# Editing a minibinder against an archaeal SCP2 domain

The target is an SCP2 domain-containing protein from a Thorarchaeota archaeon. Its binding site is mostly helical, with hydrophobic side chains lying among charged and polar ones.

Target sequence: MKRSLRSELDMAGRPQAGKYIEDKSAFVICSGQGIWMSREKVLAHLKEIAKRFDDPKIQKRFVGYNKTLQFVFPDINTSMYLKIGDGKVLAVGEGVVPSELQVTMDSTVFLGIMAKTESPMAAYSAGKLKTKGEVPDLLKLQKLLL

The starting minibinder has 69 residues: SPSSDFLEAVFDILIIVQDQIRRRSLSSPRLDRALRKFKEAAENASDDEDEEEIERAAEELQRVIEENQ

Here is the predicted structure of the unmutated complex.
């Protein structure tokens, strides 16, 4: 009984405040398209990270480095990767591949880190970001992300 | 400076590695020594050329971690 016929008169389809029961969490649960949009945003940001290899300082630090970084996003059931070869990003892709370093976090955490509303170390301390990999590879990854 | 950003990254990695070691209940005098050497290499770094020494210490730390698994 909280919804009235008058509140549905907004022909633009725009919900009116206080009468349209819209829970973004419930909407995302009911819509696979919300997952697709998060996936596209994450991929776009990974490509932005890859563009940092246009900087000669980054290229120099990754000379002779030939490894794959796996990103796992459980909330959208998606994995992505950066393949690095001798100062370049050879590929940015989706799927699970053989990798030397893996980083796991929900896509919402990753997007918060990219938007600088969340610190990577704060996310790690809170258990929202997990890593698996050798110490030297973690060190390389941190230089790239910071 | 690039050196300052690098050292900050090294200390962040040290925190992560120590946490992972603690969670796995790994403990040995060799592991403690390797952690100390990694930290000392970072603290003694005076210029960008010391990055290679820090990276070598990271490789040794990794080898010791593997021996304790």
């Amino acid at each position: 009984m909280k919804r009235s016929l008058r509140s549905e008169l907004d022909m633009a389809g725009r919900p009116q405040a206080g009468k349209y029961i819209e829970d973004k969490s419930a909407f995302v649960i009911c819509s696979g398209q919300g997952i697709w949009m998060s996936r596209e945003k994450v991929l776009a940001h990974l490509k932005e990270i890859a563009k940092r290899f246009d900087d000669p300082k980054i290229q120099k630090r990754f000379v002779g480095y030939n490894k794959t970084l796996q990103f796992v996003f459980p909330d959208i059931n998606t994995s992505m990767y950066l393949k690095i070869g001798d100062g370049k990003v050879l590929a940015v892709g989706e799927g699970v591949v053989p990798s030397e370093l893996q980083v796991t976090m929900d896509s919402t955490v990753f997007l918060g880190i990219m938007a600088k509303t969340e610190s990577p170390m704060a996310a790690y301390s809170a258990g929202k970001l997990k890593t698996k990999g050798e110490v030297p590879d973690l060190l390389k990854l941190q230089k790239l992300l910071l | 400076s690039p050196s300052s950003d690098f050292l900050e990254a090294v200390f962040d990695i040290l925190i992560i590695v120590q946490d992972q070691i603690r969670r796995r209940s790994l403990s040995s005098p060799r592991l403690d020594r390797a952690l100390r050497k990694f930290k000392e290499a970072a603290e003694n770094a005076s210029d960008d050329e010391d990055e290679e020494e820090i990276e070598r210490a990271a490789e040794e730390l990794q080898r010791v971690i593997e021996e304790n698994q």

The binder meets the site with its first and third helices. All structures here are computer models, and every effect on binding is a prediction drawn from them, not a measurement. Each mutant is made from the best design so far, called the baseline, and compared with it.

## 1. A58->G

Binder A58, in helix 3, rests against target P136. Can it spare its methyl group?

The mutant is predicted to bind worse. Glycine only grazes target V135, P136 and L139. The methyl probably fills a small space at the interface, and glycine may also make the helix less stable.

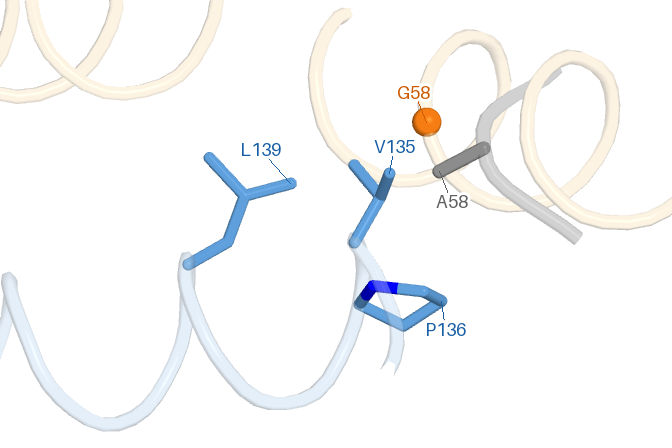
A58->G beside target V135, P136 and L139, with the old side chain in gray, the new in orange and target residues in blue. The close-ups each come from a single predicted structure, whose polar contacts are dashed; some don't hold up in repeat predictions, and the text doesn't count them.

## 2. E59->M

The next binder residue, E59, also touches target P136. What does a hydrophobic methionine do here?

Predicted affinity is about the same, so the baseline stays. Methionine meets the same proline, which suggests that this contact does not need a charge.

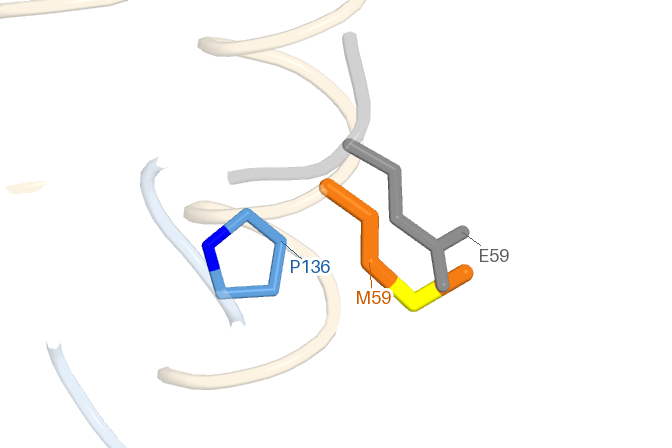
E59->M next to target P136.

## 3. A58->V

What if binder A58, lying against target P136, grows into a valine?

This mutant is expected to be a far weaker binder, and it cannot be placed on the target with confidence. Branched valine may be too bulky for the space. With glycine also losing ground, alanine looks like a close fit.

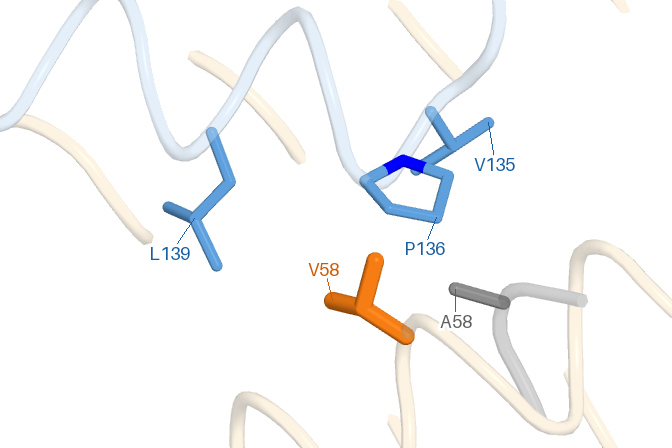
A58->V with target V135, P136 and L139.

## 4. F6->Q/I13->E

In helix 1, binder F6 touches target L139 and K143, while binder I13 touches target L138, L139 and Q142. Can both become polar?

Predicted affinity is lower. Glutamine makes no lasting contact, although glutamate still meets target L139 and forms a salt bridge with K143. That bridge apparently cannot repay the lost hydrophobic packing.

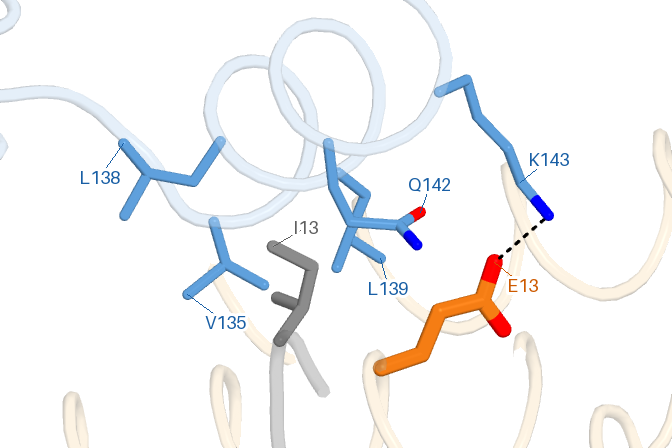
I13->E among target L138, L139, Q142 and K143.

## 5. D12->M/I16->V

Binder D12 touches target M121 and hydrogen-bonds to Q142. A turn along helix 1, binder I16 sits against target M121 and Y124. How do methionine and valine compare?

The pair is predicted to bind worse. Methionine spreads over target P120, M121, Y124 and Q142, while valine keeps only Y124. The lost hydrogen bond or the shorter side chain at 16 could outweigh methionine's wider reach.

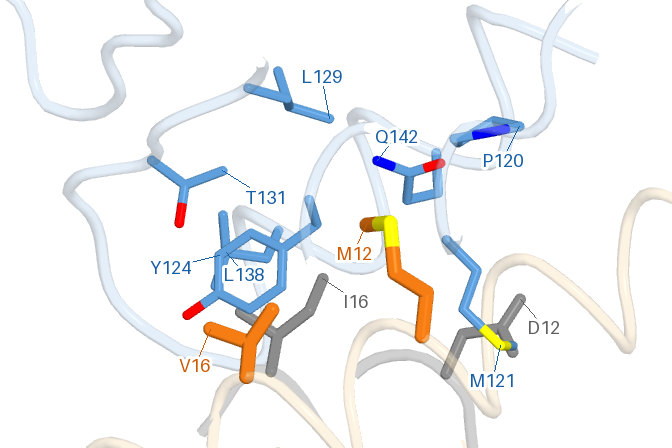
D12->M/I16->V near target P120, M121, Y124 and Q142.

## 6. A9->M

Binder A9, in helix 1, lies against target Q142. What comes of a longer side chain?

The result is expected to be a weaker binder. Methionine reaches target Q142, K143 and L146, but binder F6 and V10 both lose target L139. It may gain its contacts by displacing its neighbors.

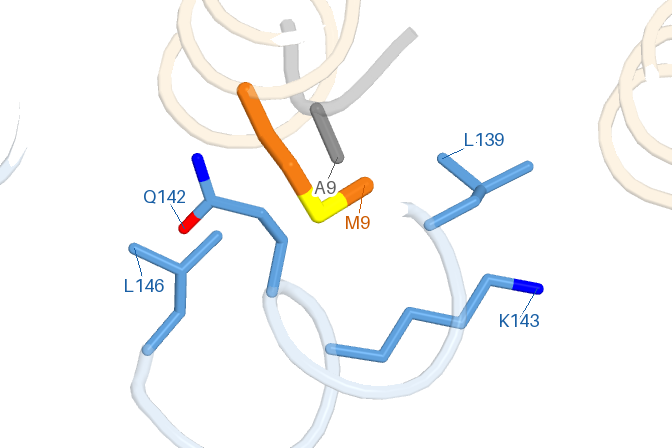
A9->M with target L139, Q142, K143 and L146.

## 7. E51->A/E55->R

Two glutamates in binder helix 3 form salt bridges, E51 with target R61 and E55 with target K140 and K143. What happens when one charge is removed and the other reversed?

Predicted affinity is much lower. Alanine hardly reaches target R61, and arginine finds no stable partner. This positive patch likely needs acidic residues opposite it, though the cost of each edit is unknown.

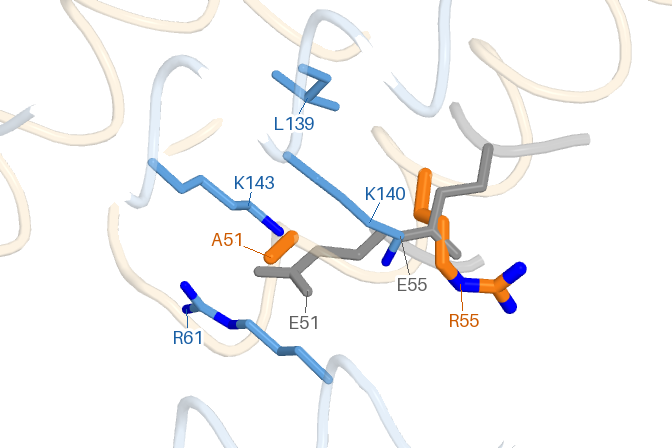
E51->A/E55->R near target R61, K140 and K143.

## 8. I13->M/I16->V

Binder I13 contacts target L138, L139 and Q142, and binder I16 contacts target M121 and Y124. Will other hydrophobic residues serve?

The mutant is predicted to bind far worse. Both positions keep their partners, and only binder L61 loses its contact with target V135, so the contacts do little to explain so large a drop.

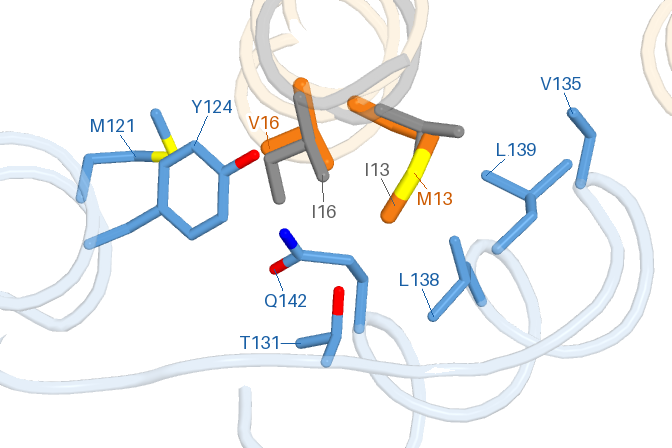
I13->M/I16->V among target M121, Y124, L138, L139 and Q142.

## 9. I13->K/I16->V

Suppose binder I13, beside target L138 and L139, becomes lysine, while binder I16, on target M121 and Y124, again becomes valine. How does that pairing fare?

It is expected to be a much weaker binder, and no reliable bound arrangement emerges. Burying a charge against leucines is probably costly, but valine, present in two earlier losses, may contribute.

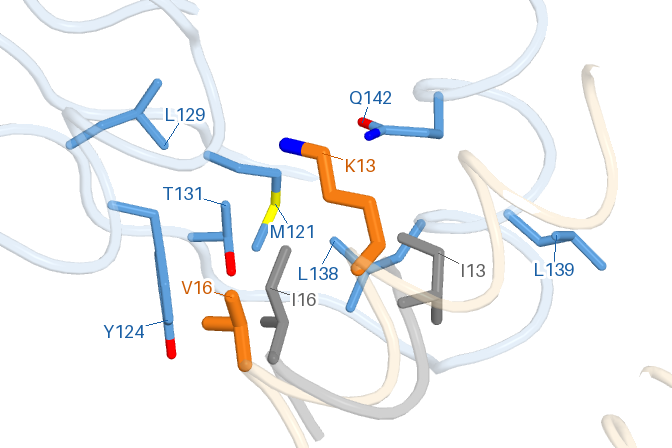
I13->K/I16->V laid onto the baseline's pose, with target M121, Y124, L138 and L139.

## 10. I16->R/A58->D

Binder I16 leans on target M121 and Y124, and binder A58 on target P136. Can these positions take charges?

Predicted affinity is far lower, and the binder's position on the target becomes uncertain. Both edits put charged groups where nonpolar ones fit before, so either could disrupt the interface.

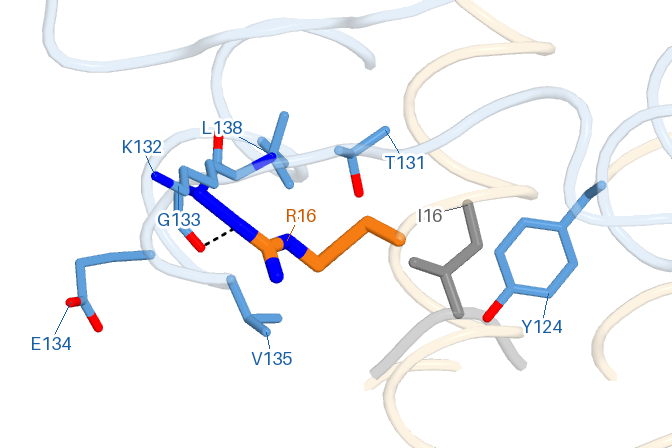
I16->R near target Y124, T131, E134, V135 and L138.

## 11. E59->Q/E66->L

In helix 3, binder E59 touches target P136, and binder E66 sits near the like charge of target E134. Does neutralizing both matter?

Predicted binding is essentially unchanged, and the edits are not kept. Glutamine holds the proline contact, while leucine only brushes target E134. Any repulsion there seems to cost little.

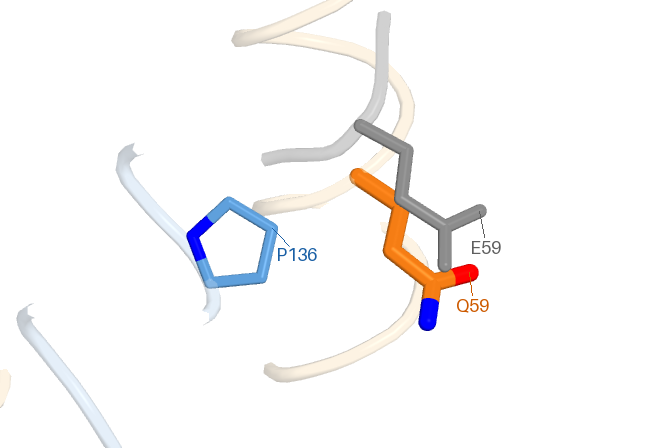
E59->Q beside target P136.

## 12. P2->D/E51->Q

Binder P2, in a loop, has no regular partner on the target, while binder E51 forms a salt bridge with target R61. What if the first gains a negative charge and the second loses one?

Predicted affinity stays about level, and the baseline stands. Aspartate pairs with target K57, and glutamine lies along target R61 and hydrogen-bonds to it. Both edits may be harmless, or their effects may cancel.

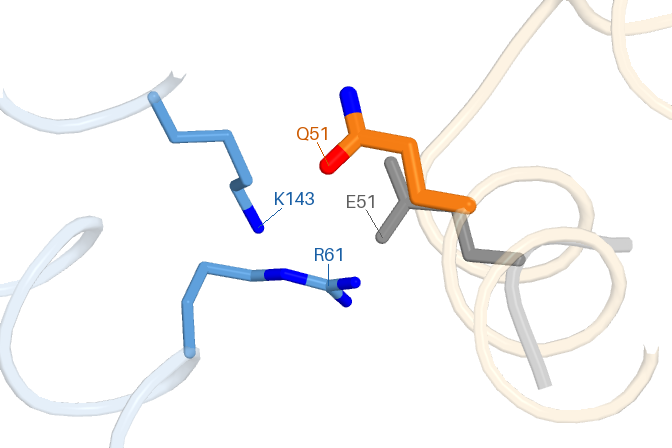
E51->Q with target R61 and K143.

## 13. D19->S/E59->M

Binder D19, in helix 1, hydrogen-bonds to target Y124, and binder E59 touches target P136. What do serine and methionine do together?

This mutant is predicted to bind worse. Serine loses the hydrogen bond and scarcely reaches the tyrosine, while methionine keeps the proline contact. Since E59->M alone makes little difference, the missing bond is the likely cause.

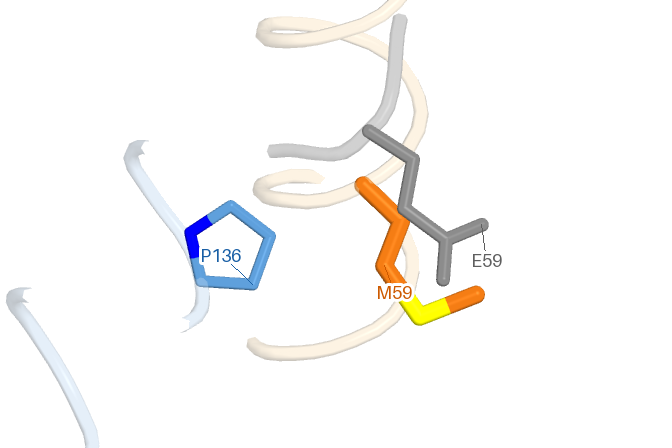
The E59->M edit beside target P136.

## 14. L61->Y/E66->R

Late in helix 3, binder L61 touches target V135, and binder E66 lies near target E134. What follows from an aromatic ring and a reversed charge?

The expected result is a weaker binder. Arginine forms a salt bridge with target E134 and tyrosine keeps V135, but binder A58 loses target P136. The larger ring may nudge the helix away from that close contact.

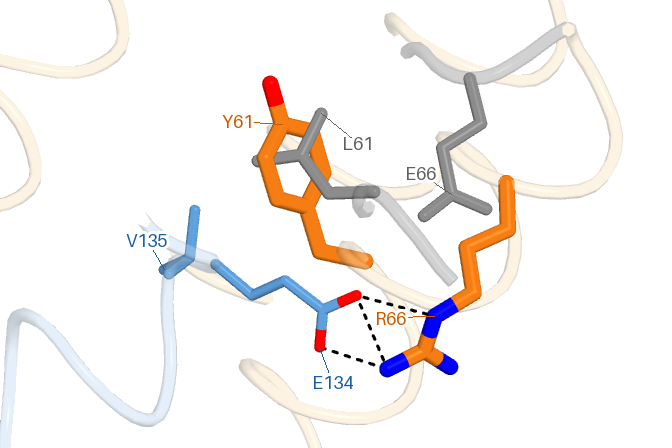
L61->Y/E66->R with target E134 and V135.

## 15. I13->L/I15->A

Binder I13 meets target L138, L139 and Q142, and nearby binder I15 touches target M121. What about reshaping the first and trimming the second?

The mutant is predicted to bind better and becomes the baseline. Leucine stays on target L138 and L139, and alanine still reaches M121. Binder F6 and A9 gain target L146, and the A9 backbone hydrogen-bonds to target Q142, though binder V10 loses target L139. Helix 1 may sit more comfortably, but neither edit can be credited alone.

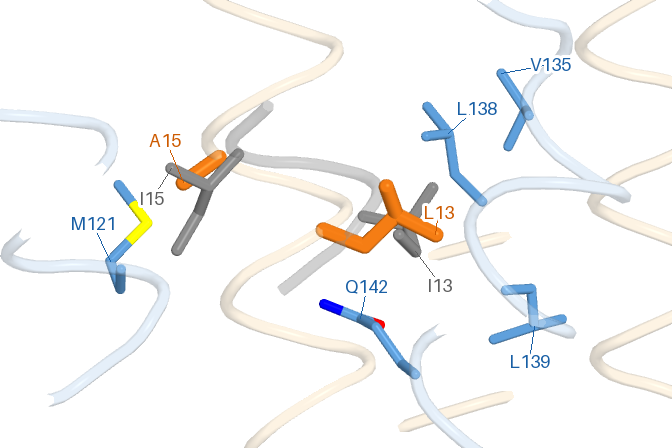
I13->L/I15->A among target M121, L138, L139 and Q142.

## 16. L13->I/I54->W

Binder L13 now rests on target L138 and L139, and binder I54, in helix 3, also touches target L139. What if isoleucine returns at 13 while 54 becomes tryptophan?

Predicted affinity is far lower. Tryptophan contacts target L139, isoleucine trades that residue for Q142, and binder F6 loses target L146. The big ring may crowd helix 1, although the reversal at 13 could share the blame.

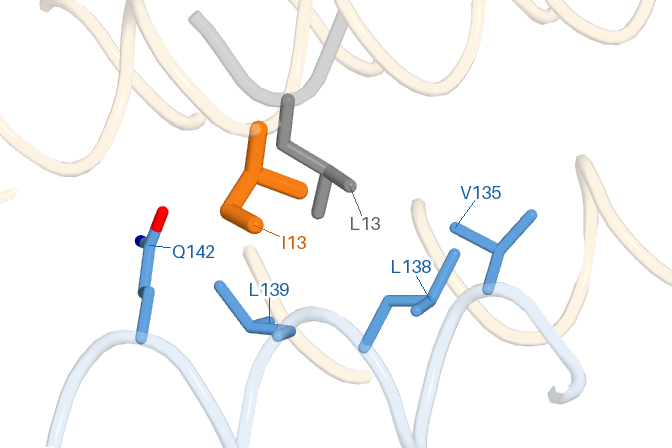
L13->I with target V135, L138, L139 and Q142.

## 17. F6->Y/E51->K

In this baseline, binder F6 lies against target L139, K143 and L146, and binder E51 forms salt bridges with target R61 and K143. How do an added hydroxyl and a flipped charge play out?

The mutant is predicted to bind much worse, with no trustworthy model of the complex. Lysine probably repels the positive patch, and the hydroxyl may be hard to bury.

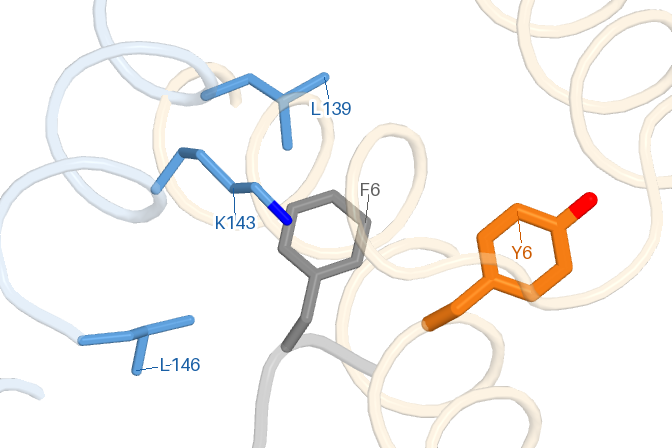
F6->Y laid onto the baseline's pose, beside target L139, K143 and L146.

## 18. E52->D

Binder E52, in helix 3, makes only glancing contact with target R61. Does a shorter acid change anything?

Predicted affinity is higher, and the edit joins the baseline. Aspartate forms a salt bridge with target R61. Its shorter, less flexible side chain plausibly holds the charge in a better place.

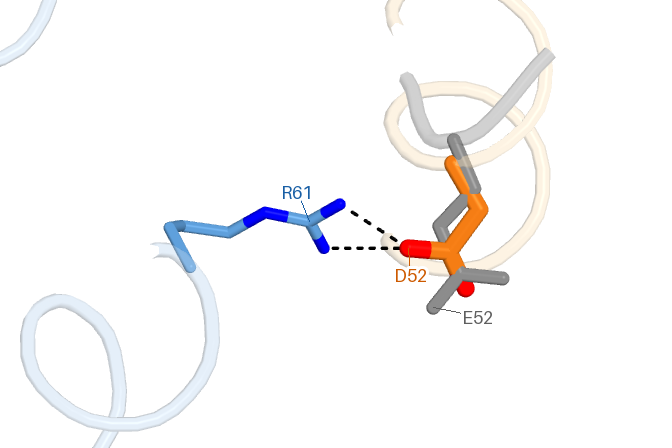
E52->D next to target R61.

## 19. V10->Y

Binder V10, in helix 1, now only skims target L139 and Q142. What does a tyrosine do in its place?

The mutant is expected to be a weaker binder and is dropped. Tyrosine reaches target L139, but binder F6 loses both that leucine and target K143. As with A9->M, extra bulk seems to displace a useful neighbor.

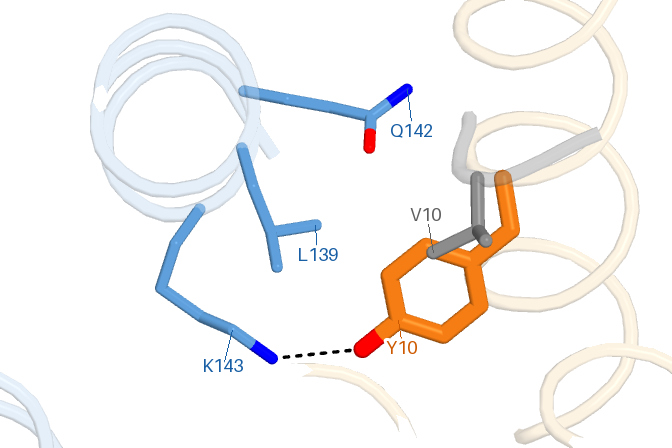
V10->Y with target L139, Q142 and K143.

## What this target wants

The best design carries I13->L/I15->A/E52->D. It is predicted to bind far better than the starting design, with a confidently modelled interface.

Final sequence: SPSSDFLEAVFDLLAIVQDQIRRRSLSSPRLDRALRKFKEAAENASDDEDEDEIERAAEELQRVIEENQ

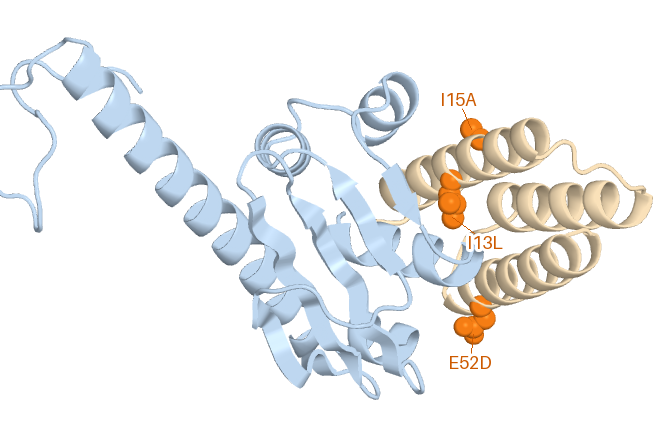
The final complex, with the target in pale blue, the binder in pale orange and the side chains that differ from the start as orange spheres.

The predictions favor a closely fitted hydrophobic center. Binder F6, L13 and I54 gather around target L139, binder I16 covers target M121 and Y124, and binder V17 meets target V135. Leucine at binder position 13 is favored together with alanine at 15. At 58, facing target P136, alanine does better than either glycine or valine.

Around that center, they favor well-placed polar groups. Binder D48, E51, D52 and E55 present negative charges to target K60, R61, K140 and K143. Binder D19 hydrogen-bonds to target Y124, and binder Q62 to the backbone of target V135. Binder positions 59 and 66 appear more forgiving of neutral replacements.

The changes to avoid, by these predictions, are charges in the hydrophobic center, positive residues at binder positions 51 and 55, and extra bulk at 9, 10 and 58. Mutants with large rings at 54 or 61, or valine at 16, also fare poorly, though that evidence, like the evidence on charges, comes from paired edits. A new contact tends to be a poor bargain when it disturbs packing already in place.